# Nanobody substitutions against Oxynema cytosine deaminase

Target, cytosine deaminase from Oxynema: MVFGSLYPFLAAIEPLPEAEILVVEGWLPDYALEAALAQFDRGNYRQLVTTGLPLARGSYLVEYRDFATLAAATLAAVGADRDRLVAVPGPAVMKDRTYASAVALREWSIATGTEVRAIDLISLGPHTRRSWLLFQLALSEIDVSVGAIAVEPMDYDPQRWWQSSAGVRSVISETIAYLYARFFQGTI

Starting nanobody, numbered sequentially along its chain: EVQLQASGGGFVQPGGSLRLSCAASGYTFSIFAMGWFRQAPGKEREFVSAIDLYGGEYTYYADSVKGRFTISRDNSKNTVYLQMNSLRAEDTATYYCAPFYGVPLSTSTANYKYWGQGTQVTVSS

Computed backbone of the complex, before any changes:
């Protein structure tokens, strides 16, 4: 029971029917970005938004020096409509990087006057629950509802995550990180 | 509410210089890239320059102004600047500032609504 319910809890799939903007975390691998584009194309979203912080490695070797811009370029290369694609980079921070991305999205909405009441957030597997919590916290200040859509990871079997080191590392570390966010970051 | 107040425009002879300023309020200035745009009569608004949110480490310029214009910012004053040197008649336009996203992926600002009034730069031929 515990093993069978932990993954679906962390890898939440709870989109909002009224969501107008699809947000994807820019650090996601290419296959997950492609899944985000597929979700964008079949949904009724008016904008596809990427988030992310500066690259910590190889930034001098690439044209795009943060994950938000890099992910947006990737999406454009695989066919996303550039007129509906927006990159929202966040500041360099030492910690709480997911929350910093969420705050950058909030401030983007304020600064551009892009008024929306609901978004859907795309993240990867077990990371999704923590990202969802942190985006809800940041966006609650402007009364924006957040749905979540977990993309399945390709480096382990989600239904038997305990049978590989990648699955165990992912699920256990995100469980711990979610509990920390839920009980210590959510009081900020 | 978001306010963007550009200033420093005026009349100048070809080859002259101007320094534009843009004071921003109503949002967290320090976490946004900022851009300068211009619109000549009868033309669409076009990108001029942008400066990153990372302390100004990365700057971007349209080819038509590269080497002549310099963008800078002061986060303690919530202000972005555009130093314009070697001005030409084709630089005549109303200049606007705005938060800038997706550099250099997209220079489109179709959804941005807080442009302010801008500042007029006129370079006599």

All structures and binding outcomes below were predicted by computer, and none was measured.

## CDR1 and CDR3

The first mutant combined Y27->F in CDR1 with P99->R, Y112->W and Y114->D in CDR3. Its parent, the starting nanobody, had no reliable pose from which to read contacts. As for these substitutions, the nanobody ended up binding worse in the prediction. It also lacked a pose, so contacts offered no explanation.

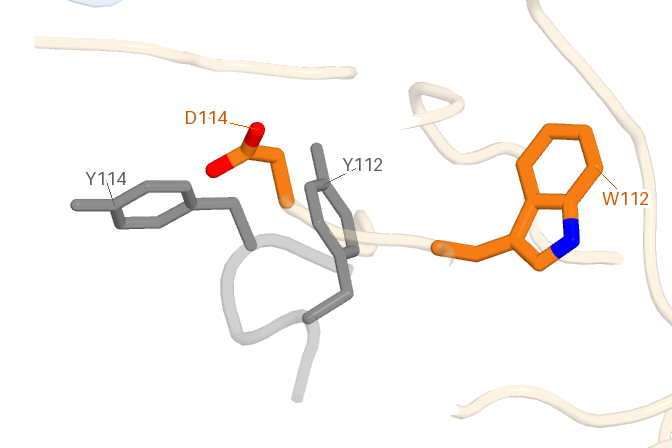
Y114->D and Y112->W, with the parent overlaid on the mutant's pose, old side chains gray, new ones orange, and no target residue (otherwise blue) near enough to draw. Here and below, any dashes link polar atoms that lie close in one sampled model; only those that persist from model to model count as bonds in the text.

F100->W and Y101->N changed neighbouring CDR3 residues, neither with known contacts. If tested, the prediction ran, this mutant should come out ahead, and it became the parent. A pose emerged in which N101 lay against target V86 and hydrogen-bonded to target A87, backbone to backbone. W100 made no lasting contact. A smaller residue at 101 may have let the loop approach this strand, though neither substitution was tried alone.

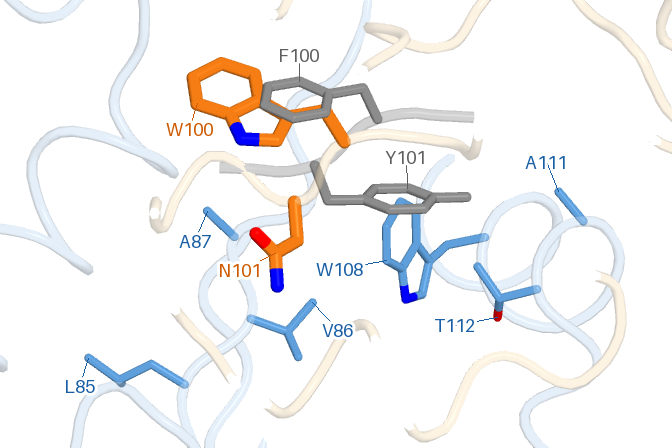
Y101->N and F100->W, with target L85, V86, A87 and W108.

Next came T28->I in CDR1 and V103->A, P104->S and Y112->L in CDR3. T28 had grazed target E107, V103 had rested on target R82 and L85, and Y112 on target T112, while P104 had no regular partner. Carrying all four, the mutant was predicted to be a far weaker binder. No dependable pose remained, perhaps because alanine offered less packing surface and serine loosened the loop.

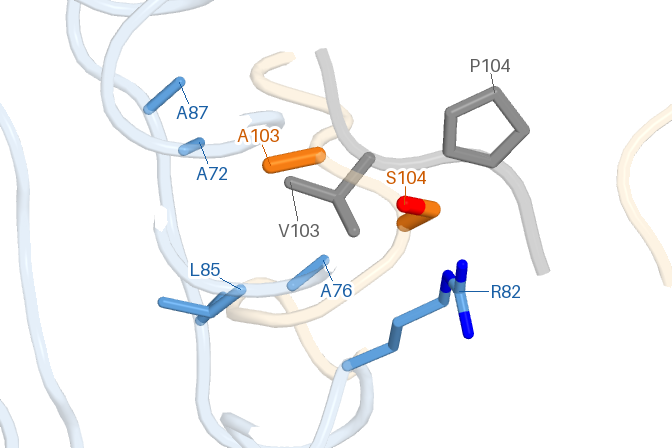
V103->A and P104->S on the parent's pose, with target R82, L85 and A87.

N101->Y and Y112->V altered the residues meeting the target's V86–A87 strand and its helical T112, respectively. Given this pair, the mutant was expected to fall short of the parent. The pose became uncertain, as in the starting design, which also had Y101. That fitted a preference for asparagine, although V112 might have contributed.

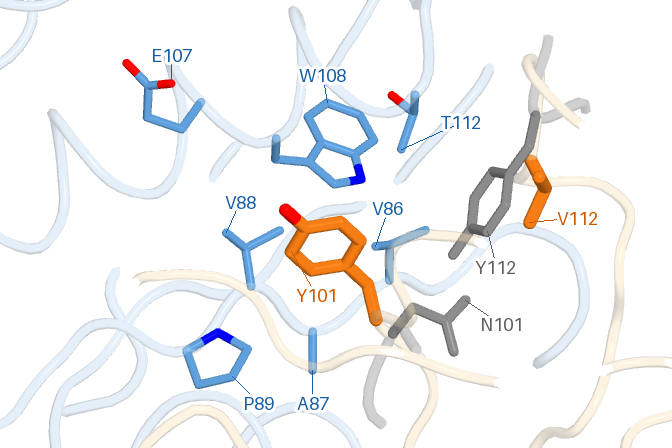
N101->Y and Y112->V, with target V86, A87, W108 and T112.

## The target's helix and flanking loops

E57->A in CDR2 was paired with K113->F in CDR3. E57 had formed a salt bridge with target R65. K113 had formed another with target E115, touched target G113 and bonded to target T112 through their backbones. Here the nanobody ended up with far worse predicted binding and no clear pose. Neither replacement could pair with a charge, so the lost salt bridges were a plausible cause.

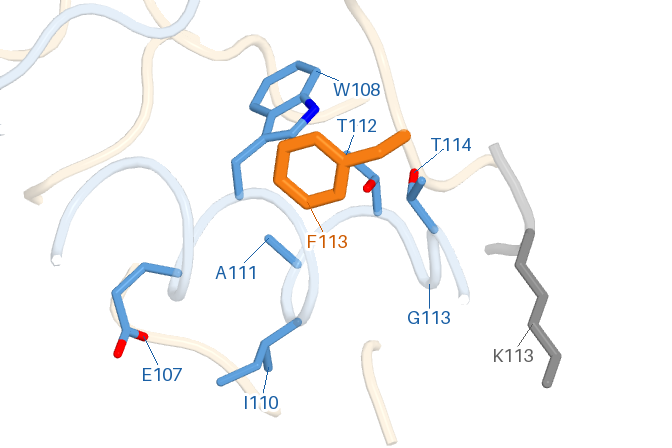
K113->F on the parent's pose, with target T112, G113 and T114.

I31->P, L53->F, Y54->S and P99->L spanned all three CDRs. I31 had touched target E107, L53 target P89, and P99 target T112. Y54 had lain against target P54 and R65 and hydrogen-bonded to the target's G90 backbone. In a test, this mutant would be expected to finish far behind the parent. It had no settled pose, and the four effects could not be separated.

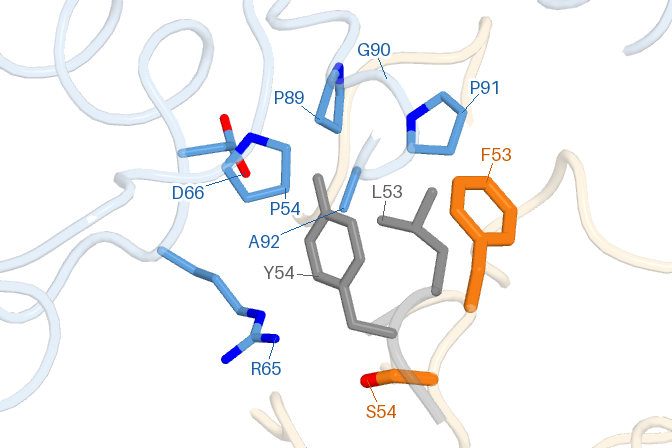
Y54->S and L53->F on the parent's pose, with target P54, R65, P89 and G90.

F32->Y added a hydroxyl to a CDR1 ring nestled against E107, W108 and A111 of the target helix. Carrying it, the nanobody was modelled as a far weaker binder, without a trustworthy pose. The site probably had no room or partner for the hydroxyl, and burying an unpaired polar group is costly.

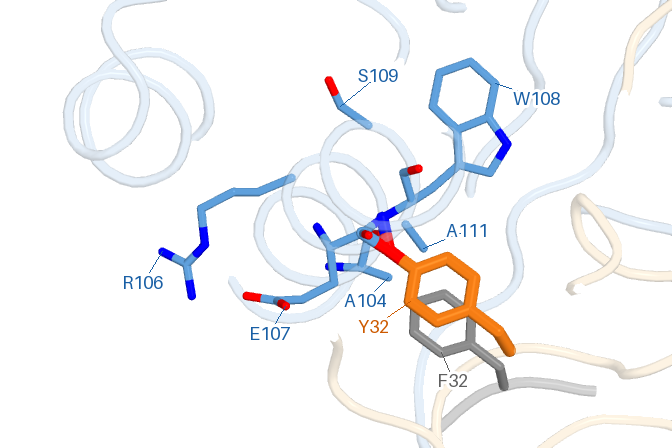
F32->Y, with target E107, W108 and A111.

P99->L was then tried alone, replacing the CDR3 proline that touched target T112. Given this substitution, the mutant was expected to fall far short of the parent, and its pose was lost. Proline's compact ring may have both fitted the helix and held the base of CDR3 in shape. This substitution could by itself have explained the earlier quadruple mutant that contained it.

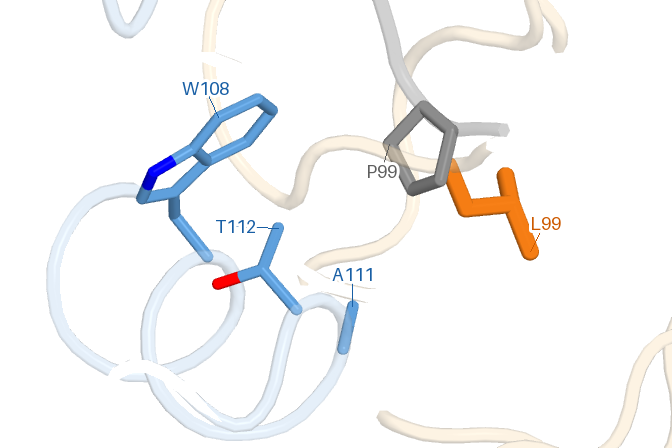
P99->L on the parent's pose, with target W108, A111 and T112.

## CDR3 and the target's R82 and R65 loops

I31->L in CDR1 accompanied L105->G, T107->N and N111->Y in CDR3. I31 had touched target E107, and L105 had no consistent contact. T107 had hydrogen-bonded to target D83 through backbone and side chain, and N111 had brushed target Q47. With this set, the nanobody ended up binding far better in the prediction and became the parent.

L31 now met target P91, G105 skimmed target R82 and D83, N107 kept the backbone bond, and Y111 lay against target R46 and Q47. The nanobody's S106 gained contact with target R82, while its Y54 left target P54. Glycine may have eased the loop's turn and tyrosine added surface, but the gain belonged to the set.

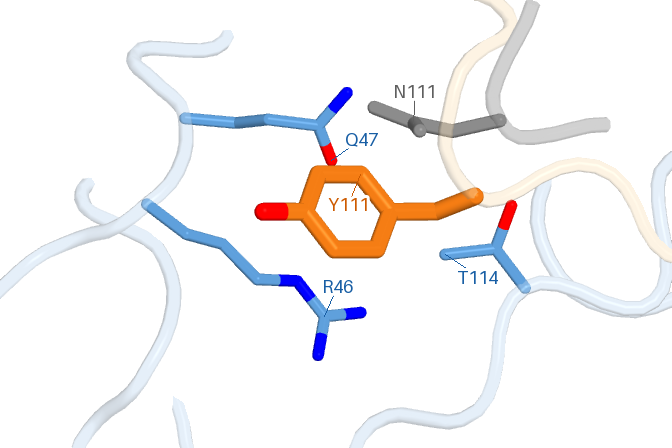
N111->Y, with target R46, Q47 and T114.

The next mutant had F32->K, Y54->R, Y58->F and S106->G. F32 had sat on the target helix, Y54 on target R65 and D66 (hydrogen-bonding to D66), and Y58 on target E63 and R65. S106 had touched target R82 and bonded to its backbone. If tested, this mutant should trail the parent by far, according to the prediction. No firm pose survived. Possible causes included a charge in F32's snug site and an arginine beside target R65.

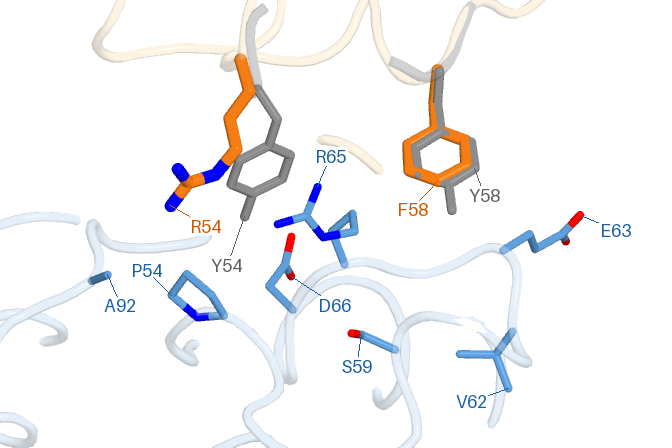
Y54->R and Y58->F on the parent's pose, with target E63, R65 and D66.

G55->S changed a CDR2 residue with no steady partner, while Y111->N removed the ring lying on target R46 and Q47. Carrying both, the mutant was a weaker binder in the prediction. S55 still had no partner. N111 touched and hydrogen-bonded to target R46, and the nanobody's P99 and Y112 reached target W108. These gains apparently did not replace tyrosine's broad surface, though losing glycine's flexibility might also have mattered.

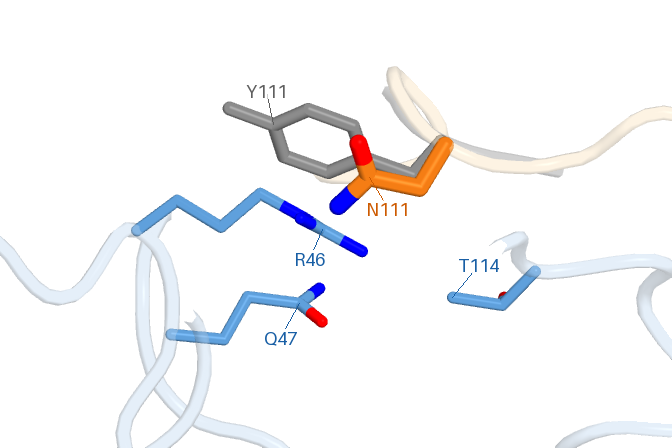
Y111->N, with target R46, Q47 and T114.

Y112->N replaced the CDR3 ring resting on target T112. Given this substitution alone, the mutant was expected to surpass the parent, and it took over that role. N112 kept the contact, while the nanobody's P99 gained target W108 and its N101 bonded to the target's L85 backbone. A small polar residue may have let CDR3 settle closer. Leucine and valine had appeared here only alongside other substitutions, so their own effects were unknown.

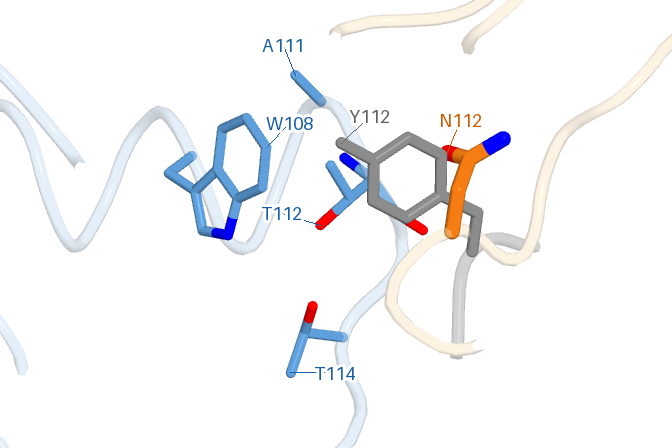
Y112->N, with target W108, A111, T112 and T114.

Y27->Q, Y54->S, P104->G and G105->W followed. Y27 had touched target A111, and Y54 target R65 and D66. P104's backbone had bonded to target R82, which G105 just reached. For this combination, predicted binding ended up far worse, with no credible pose. Losing two aromatic contacts or reshaping the proline–glycine segment could each have been responsible.

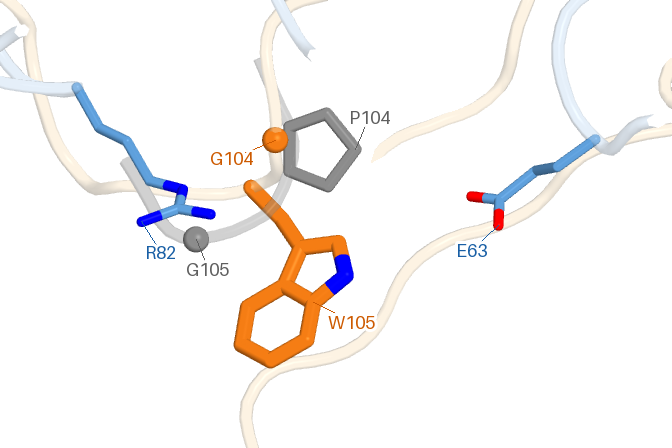
G105->W and P104->G on the parent's pose, with target E63 and R82.

Another mutant joined Y54->F and Y58->W in CDR2 to P104->I and S108->G in CDR3. All four old residues had made hydrogen bonds to the target: Y54 to D66, Y58 to the V62 backbone, P104 to R82 and S108 to D83. If tested, it would be expected to come out far behind the parent. Its pose was unresolved. Both CDR2 positions stayed aromatic, hinting that their hydroxyls mattered, but the CDR3 substitutions clouded that reading.

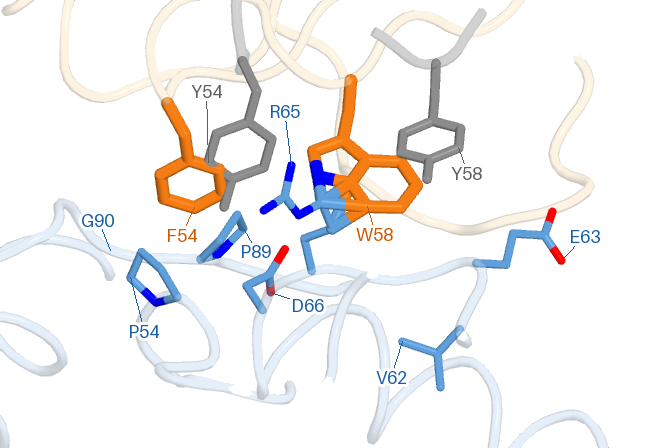
Y54->F and Y58->W, with target V62, E63, R65 and D66.

Y54->F returned with P99->D, N107->Y and S108->E. Y54 had bonded to target D66, P99 had lain on target W108 and T112, and N107 and S108 had bonded to target D83. Carrying these, the nanobody was computed to be a far weaker binder and had no convincing pose. Glutamate might have repelled target D83, and aspartate seemed ill suited to proline's largely nonpolar site.

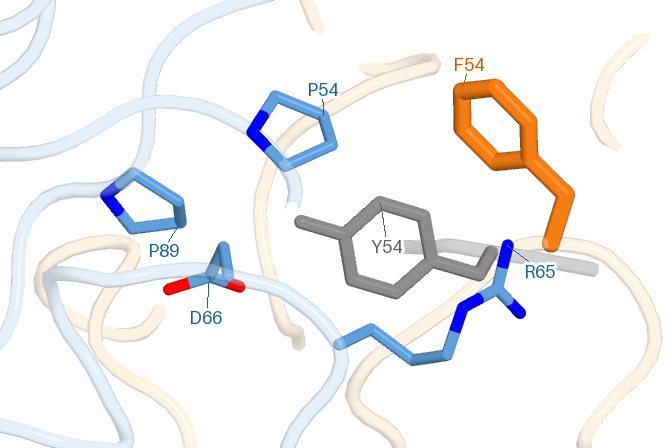
Y54->F on the parent's pose, with target P54, R65, D66 and P89.

## Around target P89 and A111

L53->Y and Y58->N both lay in CDR2. L53 had rested on target P89, while Y58 had covered target E63 and R65 and bonded to the target's V62 backbone. Given the pair, the mutant was expected to fall far short of the parent. Y53 still met P89, and the nanobody's L31 gained target P91. However, N58 made only a bond to the target's E63 backbone, and Y54 lost its bond to target D66, suggesting a looser hold on that loop.

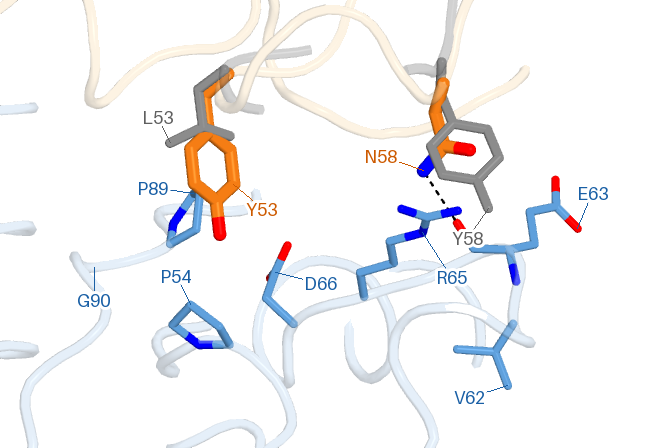
Y58->N and L53->Y, with target V62, E63, R65, D66 and P89.

L53->F was combined with Y114->N in CDR3. L53 had touched target P89, and Y114 had spread over target A111, T112 and G113. As for this mutant, it ended up binding far worse in the prediction. F53 kept P89, and N114 touched target T112 and bonded to the target's A111 backbone. Elsewhere, Y58 lost target E63 and Y111 lost target W108. Less coverage of the helix end, or extra bulk at 53, may have shifted the nanobody.

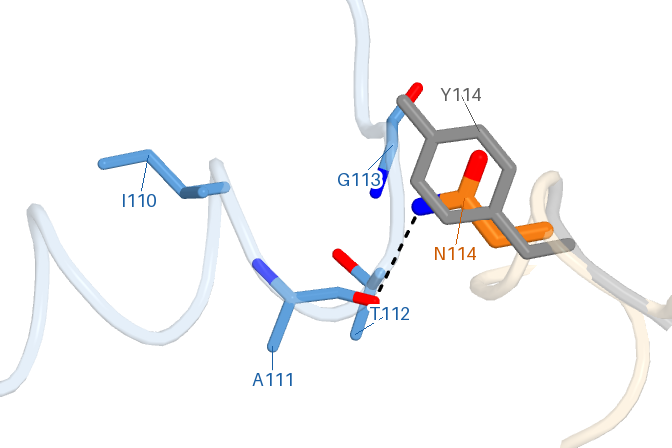
Y114->N, with target I110, A111, T112 and G113.

## The whole interface

The best design carried I31->L, F100->W, Y101->N, L105->G, T107->N, N111->Y and Y112->N. It had a confidently modelled interface and was predicted to bind far better than the start.

Its sequence: EVQLQASGGGFVQPGGSLRLSCAASGYTFSLFAMGWFRQAPGKEREFVSAIDLYGGEYTYYADSVKGRFTISRDNSKNTVYLQMNSLRAEDTATYYCAPWNGVPGSNSTAYNKYWGQGTQVTVSS

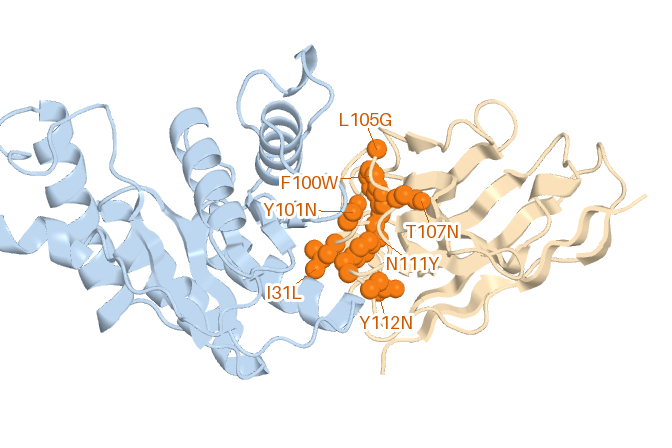
The final complex, with the target pale blue, the nanobody pale orange and the side chains that differ from the start as orange spheres.

## What this target wants

At the target's E107–T112 helix, the predictions favored nonpolar F32, compact P99 and small polar N112, the three choices supported by single substitutions. Aromatic Y27, Y111 and Y114 added coverage, with Y111 lying on target W108 in the best design.

Along the target's L85–A87 strand, they favored N101 for hydrogen bonding and V103 for packing. P104 and the small polar S106, N107 and S108 bonded to target R82 and D83, often through backbone atoms. In CDR2, aliphatic L53 met target P89, and Y54 and Y58 combined packing with hydrogen bonds on the target's V62–D66 loop. Acidic E57 and basic K113 paired with target R65 and E115, respectively.

The predictions most clearly disfavored tyrosine at 32 and leucine at 99. Less certainly, because these came in combinations, they argued against aromatics at 53, replacing the CDR2 tyrosines, shrinking 111 or 114, and removing the two salt bridges.